# Mutating an antibody Fv against a Rieske iron-sulfur subunit

The target is the Rieske iron-sulfur subunit of the cytochrome bc1 complex from Actinomycetes. The site combines strands and loops, with several acidic side chains among nonpolar ones.

Target sequence: MAAAGVGVTACSGPDEHNPRLPDPNAQATIAKSAVPEGSGVIVGEFVVTQPEKGEFAAYSAACPHQGCNVTDVVGDTIQCACHGSQFAVADGSMTQGPATTGLTPATVTEDGDELQLTA

Starting Fv: VH: EVQLVESGGGVVQPGGSLRLSCVASGFTFSDSRMNWVRQAPGKGLEWVAFVSRKGSRKYYAESVRGRFTISRDDSKNTVFLQMDSLRPEDTAIYYCAKTDLLGGTDLHRELLAHWGQGTLVTVSS VL: QSALTQPASVSGSPGQSITISCTGTSSDPIRRYYVSWYRQHPGEAPKAIIFDDSKRLSGISNRFSGSKFGNTASLTISGLQAEDEADYYCAATKGPYTWLFGGGTKVTVL

Co-folded model of the target and the binder:
């Protein structure tokens, strides 16, 4: 069954379609005030969310589907424009494919009025 | 001093219902993140349910999803666990436990810092 | 069930050191999670003893130490004493809000 699309071709060249991997050396800084409550913001190789005031979660921006970083946070939804995957601000879980897993967690550390984000 | 006191346990037949309560003191309850964790006789700990500070986020173990409901009433400093359609495998001591965030900020860095003494639920015919 | 694997039991003589392992799976690795440890004496509620992989809670003896390397966390009890006889659980969150527990390790002091 040679899928006309990438399926069979992907089997012959699967490395070309591997998911984007998080950069293990990525770091970023953002002011706490720049992260909307109930929403989030993309900064560098990260998305940082604030589901409830004063509580933050960081994720790698690498979309687990393929080839892209997530591109936007709209309200309570993190979006990847490349193929339409979506993820919840609340917990990073996948809410709309084609991605089949949630976003990869990253670390947030408080430094005064700022957040330090690391892989 | 943080105190968590569970109540509402008892003996019930399969298919029955119980409502557990956990009354909290010694901290600002509206800032707390609360859990139920259970332990079947002679077995290990199993996380059951979570409710966020505002009550807007609730999570459940797959084993209880659709049968159990966690809720909170901040005016009474109380967390509840409504348990419906009870099964013999739900027999356990049910603990109320408070989640703390390390540094108060990172949702990925959590600790079950304070536990109550538990209330026994026995489901038997 | 448990996504974190612990030995069912570990024993040692008074004064010895013992180590309890806690290993994540390929689908639930603990490399990116923060591990906490809980001690439960018979008939009592669990009590947190270690958090943030290696930090002791207030009042916990420096005989207890935690570490994490790769997909395995470890709790070491040095200078083993009779009161260390208890069940020990590792735990981590899988993303925010939800918890994974190890199956527990019974420590016996010989």
């Amino acid at each position: 069954m040679a899928a006309a699309g990438v399926g069979v071709t992907a089997c012959s060249g699967p490395d070309e379609h591997n998911p984007r991997l998080p950069d293990p050396n990525a770091q970023a800084t953002i002011a706490k005030s720049a992260v909307p409550e109930g929403s989030g913001v993309i900064v560098g190789e990260f998305v940082v969310t604030q589901p409830e005031k004063g509580e933050f979660a960081a994720y790698s921006a690498a979309c687990p589907h393929q080839g892209c970083n997530v591109t936007d946070v709209v309200g309570d939804t993190i979006q990847c424009a490349c193929h339409g995957s979506q993820f919840a601000v609340a917990d990073g879980s996948m809410t709309q494919g084609p991605a089949t897993t949630g976003l990869t967690p990253a670390t947030v550390t408080e430094d005064g009025d700022e957040l330090q984000l690391t892989a | 001093e943080v105190q968590l006191v569970e109540s509402g346990g008892g003996v019930v037949q399969p298919g029955g219902s119980l409502r557990l309560s956990c009354v909290a003191s010694g901290f600002t309850f509206s800032d707390s993140r609360m859990n139920w964790v259970r332990q079947a006789p002679g077995k290990g700990l199993e996380w059951v349910a979570f409710v966020s500070r505002k009550g807007s986020r609730k999570y459940y173990a797959e084993s209880v999803r659709g049968r159990f409901t966690i809720s909170r009433d901040d005016s009474k400093n109380t967390v509840f666990l409504q348990m419906d359609s009870l099964r013999p495998e739900d027999t356990a001591i049910y603990y109320c436990a408070k989640t703390d965030l390390l540094g108060g900020t990172d949702l990925h860095r959590e600790l079950l810092a304070h536990w109550g003494q538990g209330t026994l639920v026995t489901v038997s015919s | 069930q448990s996504a974190l694997t612990q030995p069912a039991s570990v024993s040692g003589s008074p004064g010895q050191s013992i180590t309890i392992s806690c290993t994540g799976t390929s689908s639930d690795p603990i490399r990116r999670y923060y591990v906490s440890w809980y001690r439960q004496h018979p008939g009592e509620a669990p009590k947190a003893i270690i958090f943030d992989d290696s930090k002791r809670l207030s009042g916990i003896s420096n005989r207890f130490s935690g570490s994490k390397f790769g997909n395995t966390a470890s709790l070491t009890i040095s200078g083993l004493q009779a009161e260390d006889e208890a069940d020990y659980y590792c735990a981590a969150t899988k993303g925010p809000y939800t918890w994974l527990f190890g199956g527990g390790t019974k420590v016996t002091v010989l």

All structures and binding outcomes here are computed, not measured. Antibody residues are labelled HC (heavy chain) or LC (light chain) and numbered sequentially along each chain. Each round mutates the incumbent, the best design so far, and only improvements carry forward.

## Round 1: HC p.Gly104Leu

HC Gly104, in CDR-H3, only grazes target Gly54. Leucine here is predicted to be a large regression from the incumbent.

The leucine finds no lasting partner, and HC Arg57 loses its hydrogen bond to the target Pro51 backbone. The loop may need glycine's flexibility.

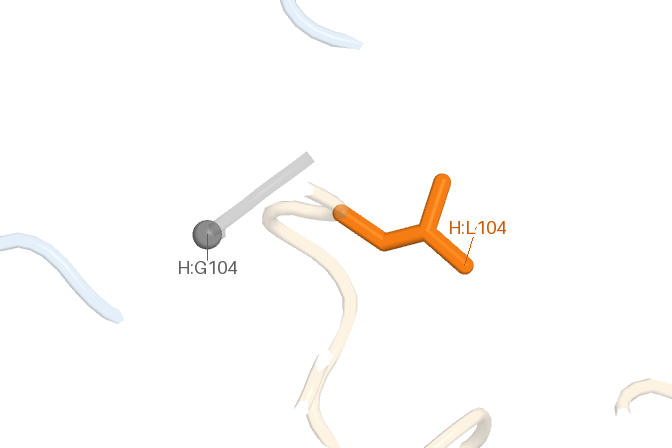
HC p.Gly104Leu, with the old side chain gray and the new one orange; target residues, blue in other close-ups, are too distant to draw. Here and below, any dashes link polar atoms that lie close in one sampled model; the text goes by what most predictions agree on, which may be fewer bonds.

## Round 2: HC p.Lys54Tyr

HC Lys54, in CDR-H2, forms a salt bridge with target Glu37 and rests against Glu52. For the tyrosine variant, predicted binding is about the same.

Tyrosine keeps neither contact, suggesting that this salt bridge is dispensable.

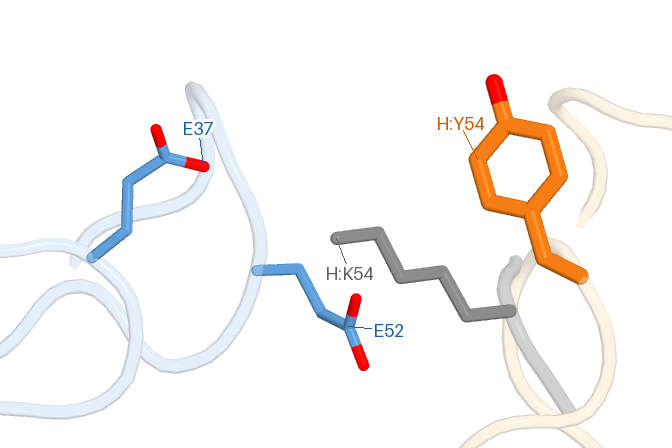
HC p.Lys54Tyr with target Glu37 and Glu52.

## Round 3: HC p.Tyr59Ala

HC Tyr59, in CDR-H2, lies against target Asp91 and hydrogen-bonds to it. What alanine produces is essentially unaltered predicted binding.

Both contacts disappear, though new CDR-H3 contacts with target Phe56 and Val108 may compensate.

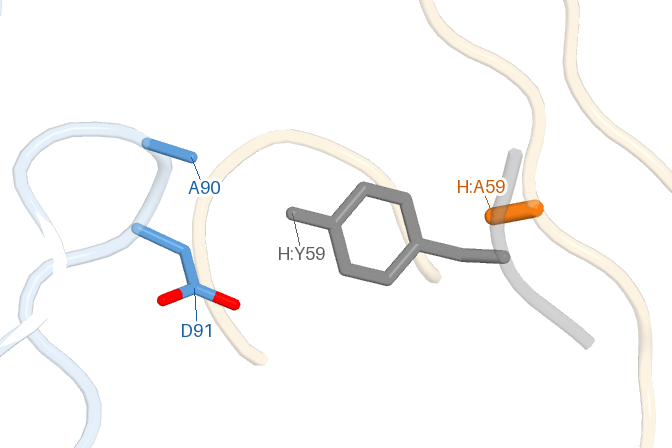
HC p.Tyr59Ala with target Ala90 and Asp91.

## Round 4: HC p.Arg53Glu

HC Arg53, in CDR-H2, forms salt bridges with target Glu52 and Glu55 and hydrogen-bonds to the target Lys53 backbone. Glutamate brings a steep computed decline from the incumbent.

No reliable pose emerges. A negative charge facing two glutamates probably turns attraction into repulsion.

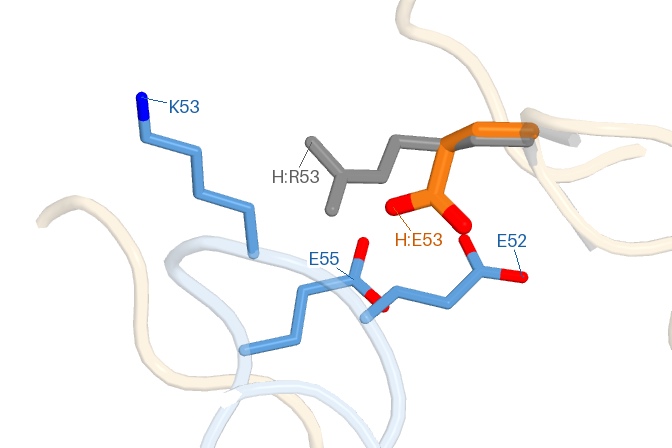
HC p.Arg53Glu, overlaid on the earlier pose, with target Glu52, Lys53 and Glu55.

## Round 5: HC p.Ser52Asn

HC Ser52, in CDR-H2, hydrogen-bonds to target Glu52. The asparagine variant is predicted to bind better and becomes the incumbent.

Asparagine keeps the hydrogen bond and also packs against that glutamate. Its larger amide probably fills the space better while remaining a good donor.

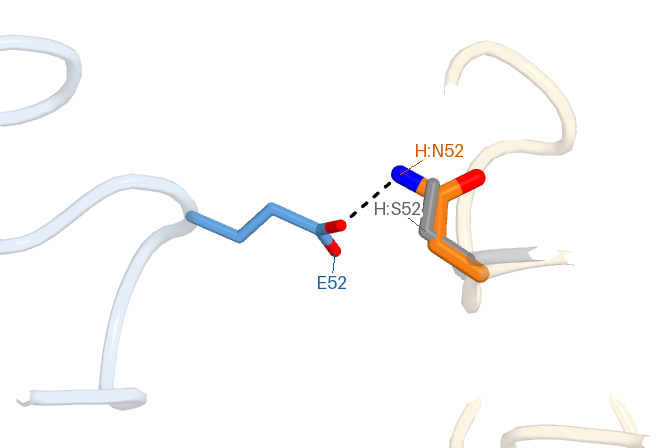
HC p.Ser52Asn with target Glu52.

## Round 6: HC p.Leu107Phe

HC Leu107, in CDR-H3, nestles among target Pro51, Glu55, Phe56 and Ala57, sharing a backbone hydrogen bond with Phe56. What phenylalanine produces is far weaker predicted binding.

The complex cannot be modelled with confidence. A hollow that suits leucine may be too tight for a rigid aromatic ring.

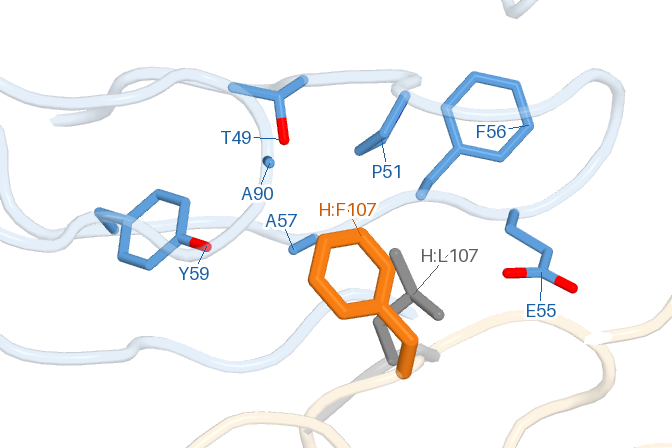
HC p.Leu107Phe with target residues including Pro51, Glu55, Phe56 and Ala57.

## Round 7: HC p.Arg53Ser/p.Glu110Ala

HC Arg53 pairs with target Glu52 and Glu55, whereas HC Glu110, in CDR-H3, has no stable target contact. Serine and alanine together are a large predicted step down from the incumbent.

Serine merely brushes target Glu52, and alanine finds no partner. The lost salt bridges are the likely cause, consistent with round 4, but neither mutation is tested alone.

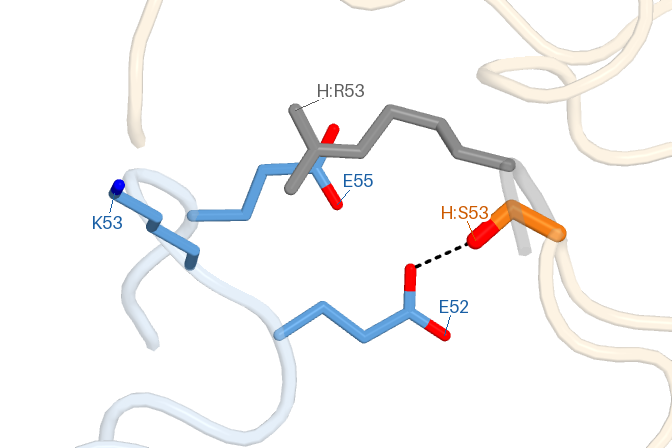
HC p.Arg53Ser with target Glu52, Lys53 and Glu55.

## Round 8: HC p.Arg57Gly/p.Tyr59Glu

In CDR-H2, HC Arg57 rests on target Ala90, and HC Tyr59 hydrogen-bonds to target Asp91. For this double variant, the modelled interface binds worse.

Neither replacement holds a contact. Since alanine is tolerated at HC position 59, losing the tyrosine seems an insufficient explanation. Glutamate may repel target Asp91, or glycine may cost packing and loosen the loop.

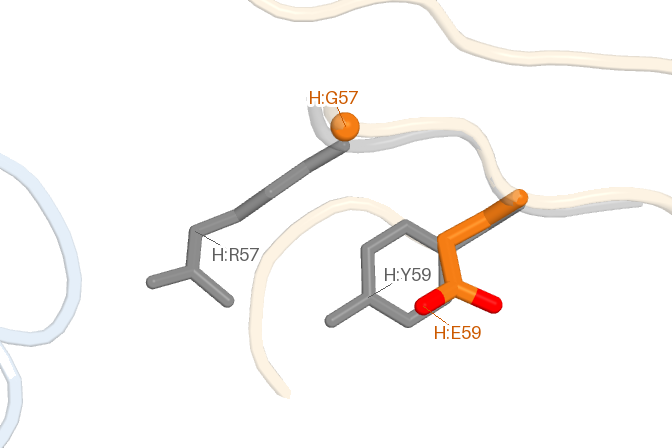
HC p.Arg57Gly/p.Tyr59Glu, with the old binder overlaid on the new pose and no target residue near enough to draw.

## Round 9: HC p.Asp106Phe

HC Asp106, in CDR-H3, touches target Val108 and hydrogen-bonds to its backbone. Phenylalanine yields much weaker computed binding.

The ring spreads over target Val108, Thr109, Glu110 and Leu115, but the hydrogen bond is gone, and HC His108 loses contact with target Ala57 and Ala58. Broader packing apparently cannot replace a well-placed polar anchor.

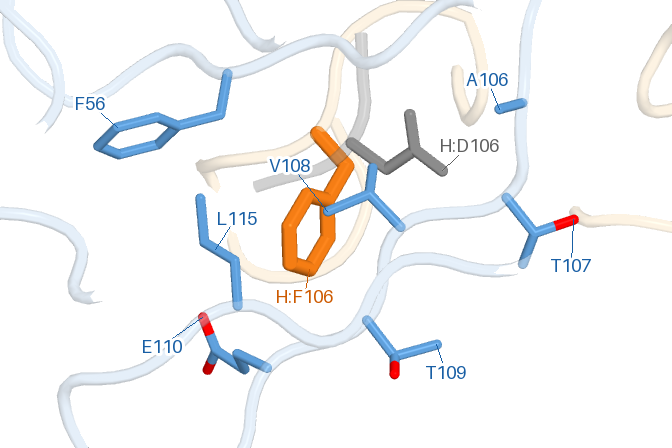
HC p.Asp106Phe with target residues including Val108, Thr109, Glu110 and Leu115.

## Round 10: HC p.His108Met/LC p.Tyr97Met

HC His108, in CDR-H3, packs against target Ala57, Tyr59 and Pro105, hydrogen-bonding to that tyrosine and the target Ala58 and Ala106 backbones. LC Tyr97, in CDR-L3, hydrogen-bonds to the target Ala90 backbone. The methionine pair is predicted to fall far below the incumbent.

There is no dependable pose. Methionine cannot reproduce these side-chain hydrogen bonds, which probably matters, though the two effects cannot be separated.

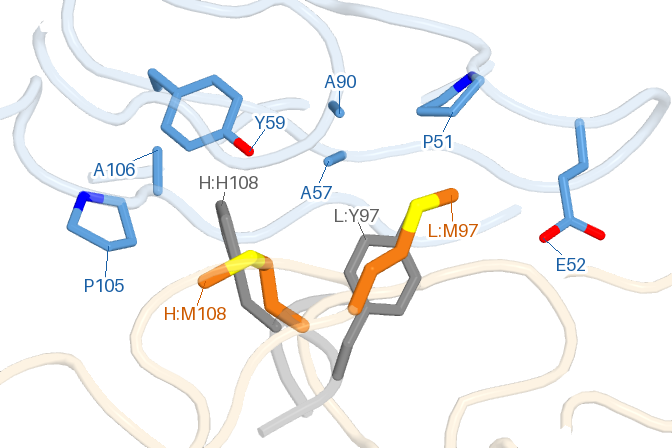
HC p.His108Met/LC p.Tyr97Met with target residues including Ala57, Tyr59, Ala90 and Pro105.

## Round 11: HC p.Arg109Gln

HC Arg109, in CDR-H3, only skims target Thr107, Val108 and Thr109. For the glutamine variant, the interface is expected to bind far worse.

No convincing pose results, and the arginine's faint contacts do not explain so large a loss.

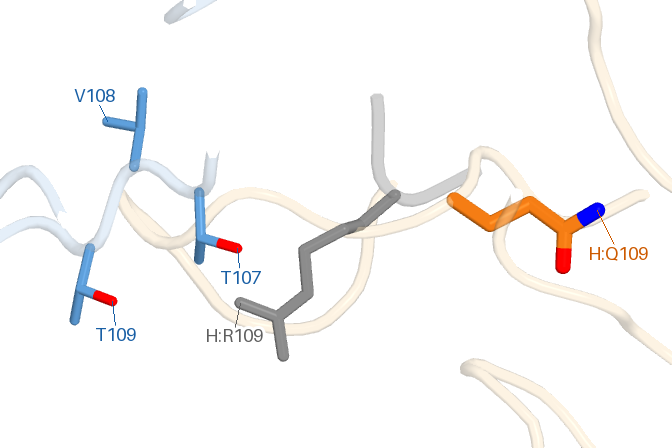
HC p.Arg109Gln, overlaid on the earlier pose, with target Thr107, Val108 and Thr109.

## Round 12: HC p.Gly103Leu/LC p.Tyr97Phe

HC Gly103, in CDR-H3, lightly touches target Glu110, while LC Tyr97 bonds to the target Ala90 backbone. What this pair of mutations produces is much weaker predicted binding.

The pose is uncertain. Phenylalanine lacks the hydrogen-bonding hydroxyl, and leucine restricts the backbone more than glycine does; either or both could be responsible.

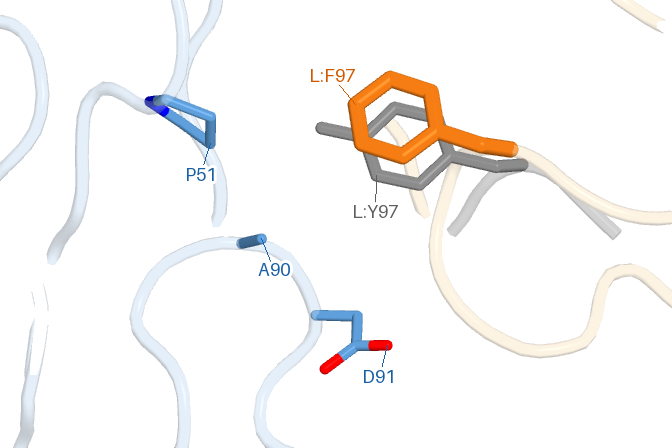
LC p.Tyr97Phe with target Pro51, Ala90 and Asp91.

## Round 13: HC p.Asn52Tyr

HC Asn52 packs against target Glu52 and hydrogen-bonds to it. Tyrosine is a major computed regression from the incumbent.

It still touches target Glu52 but bonds to Glu55 instead. HC Arg53 loses its bond to target Lys53, and HC Lys54 its salt bridge. The position seems to accommodate serine or asparagine, while a ring displaces its neighbours.

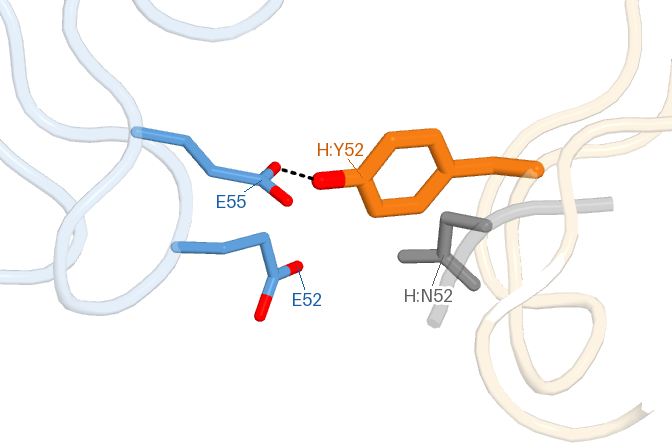
HC p.Asn52Tyr with target Glu52 and Glu55.

## Round 14: HC p.Arg57Tyr/LC p.Arg32Leu

HC Arg57 leans on target Ala90, and LC Arg32, in CDR-L1, on target Thr104. The double variant is predicted to bind better, and both mutations join the incumbent.

Tyrosine covers target Pro51 as well as Ala90, while leucine just reaches target Pro105. An aromatic face plausibly suits the proline-alanine patch, but neither mutation can be credited alone.

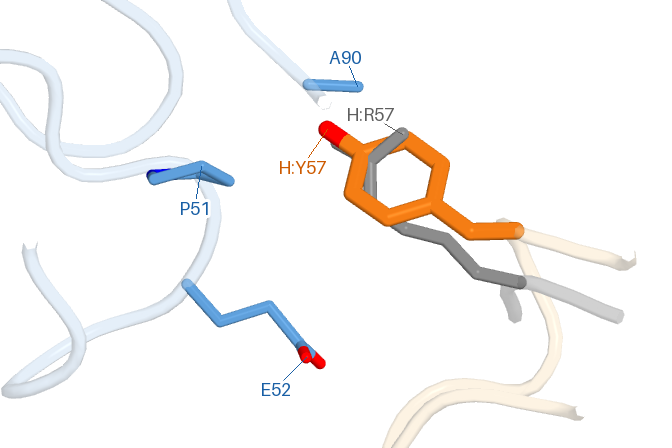
HC p.Arg57Tyr with target Pro51, Glu52 and Ala90.

## Round 15: HC p.Thr105Val

HC Thr105, in CDR-H3, hydrogen-bonds to the target Gly54 backbone and pairs its own backbone with target Phe56. What valine produces is tighter predicted binding, so it carries forward.

Swapping hydroxyl for methyl sacrifices the first bond, preserves the second and adds packing against target Phe56 and Glu110. This spot seems to prefer a nonpolar group of similar shape.

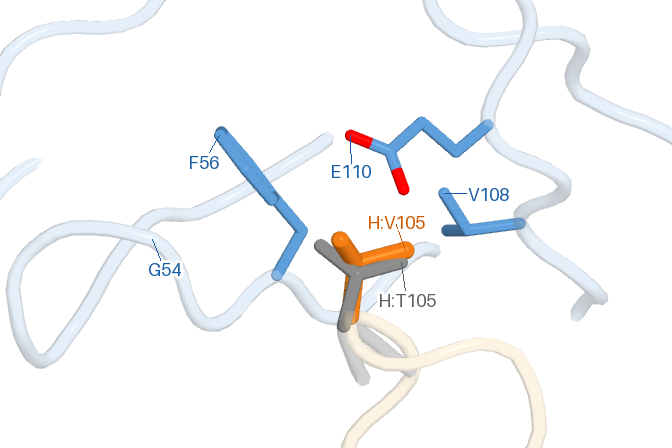
HC p.Thr105Val with target Gly54, Phe56, Val108 and Glu110.

## Round 16: HC p.Lys54Pro/p.Tyr57Ser

HC Lys54 pairs with target Glu37, and its backbone now hydrogen-bonds to target Glu52. HC Tyr57 covers target Pro51 and Ala90. Proline and serine together are a large predicted regression from the incumbent.

Proline, whose backbone cannot donate a hydrogen bond, holds no contact. Serine bonds to target Glu52 but gives up the ring's packing. Either loss, or a reshaped CDR-H2, could explain the drop.

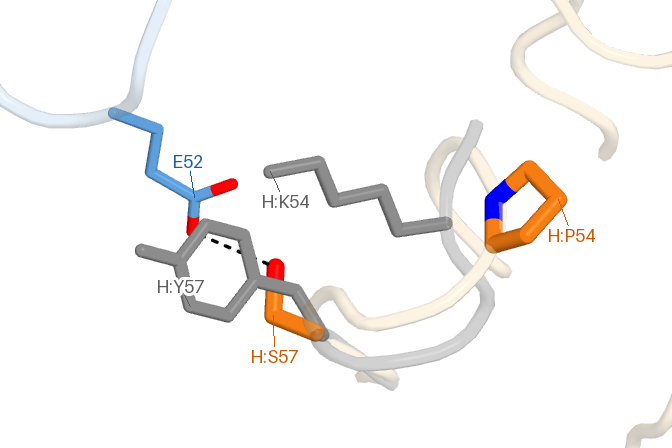
HC p.Lys54Pro/p.Tyr57Ser near target Glu52, with the old binder overlaid on the new pose.

## The resulting design

The best design comes from round 15 and carries HC p.Ser52Asn/p.Arg57Tyr/p.Thr105Val with LC p.Arg32Leu. It is predicted to bind far better than the starting Fv, through a confidently modelled interface.

Final Fv: VH: EVQLVESGGGVVQPGGSLRLSCVASGFTFSDSRMNWVRQAPGKGLEWVAFVNRKGSYKYYAESVRGRFTISRDDSKNTVFLQMDSLRPEDTAIYYCAKTDLLGGVDLHRELLAHWGQGTLVTVSS VL: QSALTQPASVSGSPGQSITISCTGTSSDPIRLYYVSWYRQHPGEAPKAIIFDDSKRLSGISNRFSGSKFGNTASLTISGLQAEDEADYYCAATKGPYTWLFGGGTKVTVL

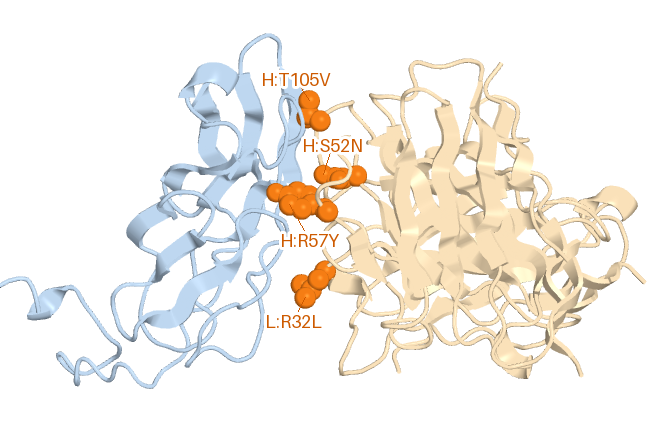
The final complex, with the target pale blue, the binder pale orange and the mutated side chains as orange spheres.

## What this target wants

At target Glu52 and Glu55, the predictions favor positive charge and compact hydrogen-bond donors, supplied by HC Arg53 and Asn52. HC Arg33, never varied, adds a salt bridge to target Glu55.

Along the target's strands, they favor aliphatic HC Val105 and Leu107, interleaved with hydrogen-bonding HC Asp106 and His108. HC Gly104 and Arg109 appear worth keeping despite their sparse contacts. Paired mutations suggest, less firmly, keeping HC Gly103, an aromatic ring at HC position 57 and the hydroxyl of LC Tyr97.

HC positions 54 and 59 look more forgiving, tolerating tyrosine and alanine respectively. The predictions argue against acidic residues facing the target's carboxylates, bulk in place of the CDR-H3 glycines, and aromatic rings at HC positions 52, 106 and 107.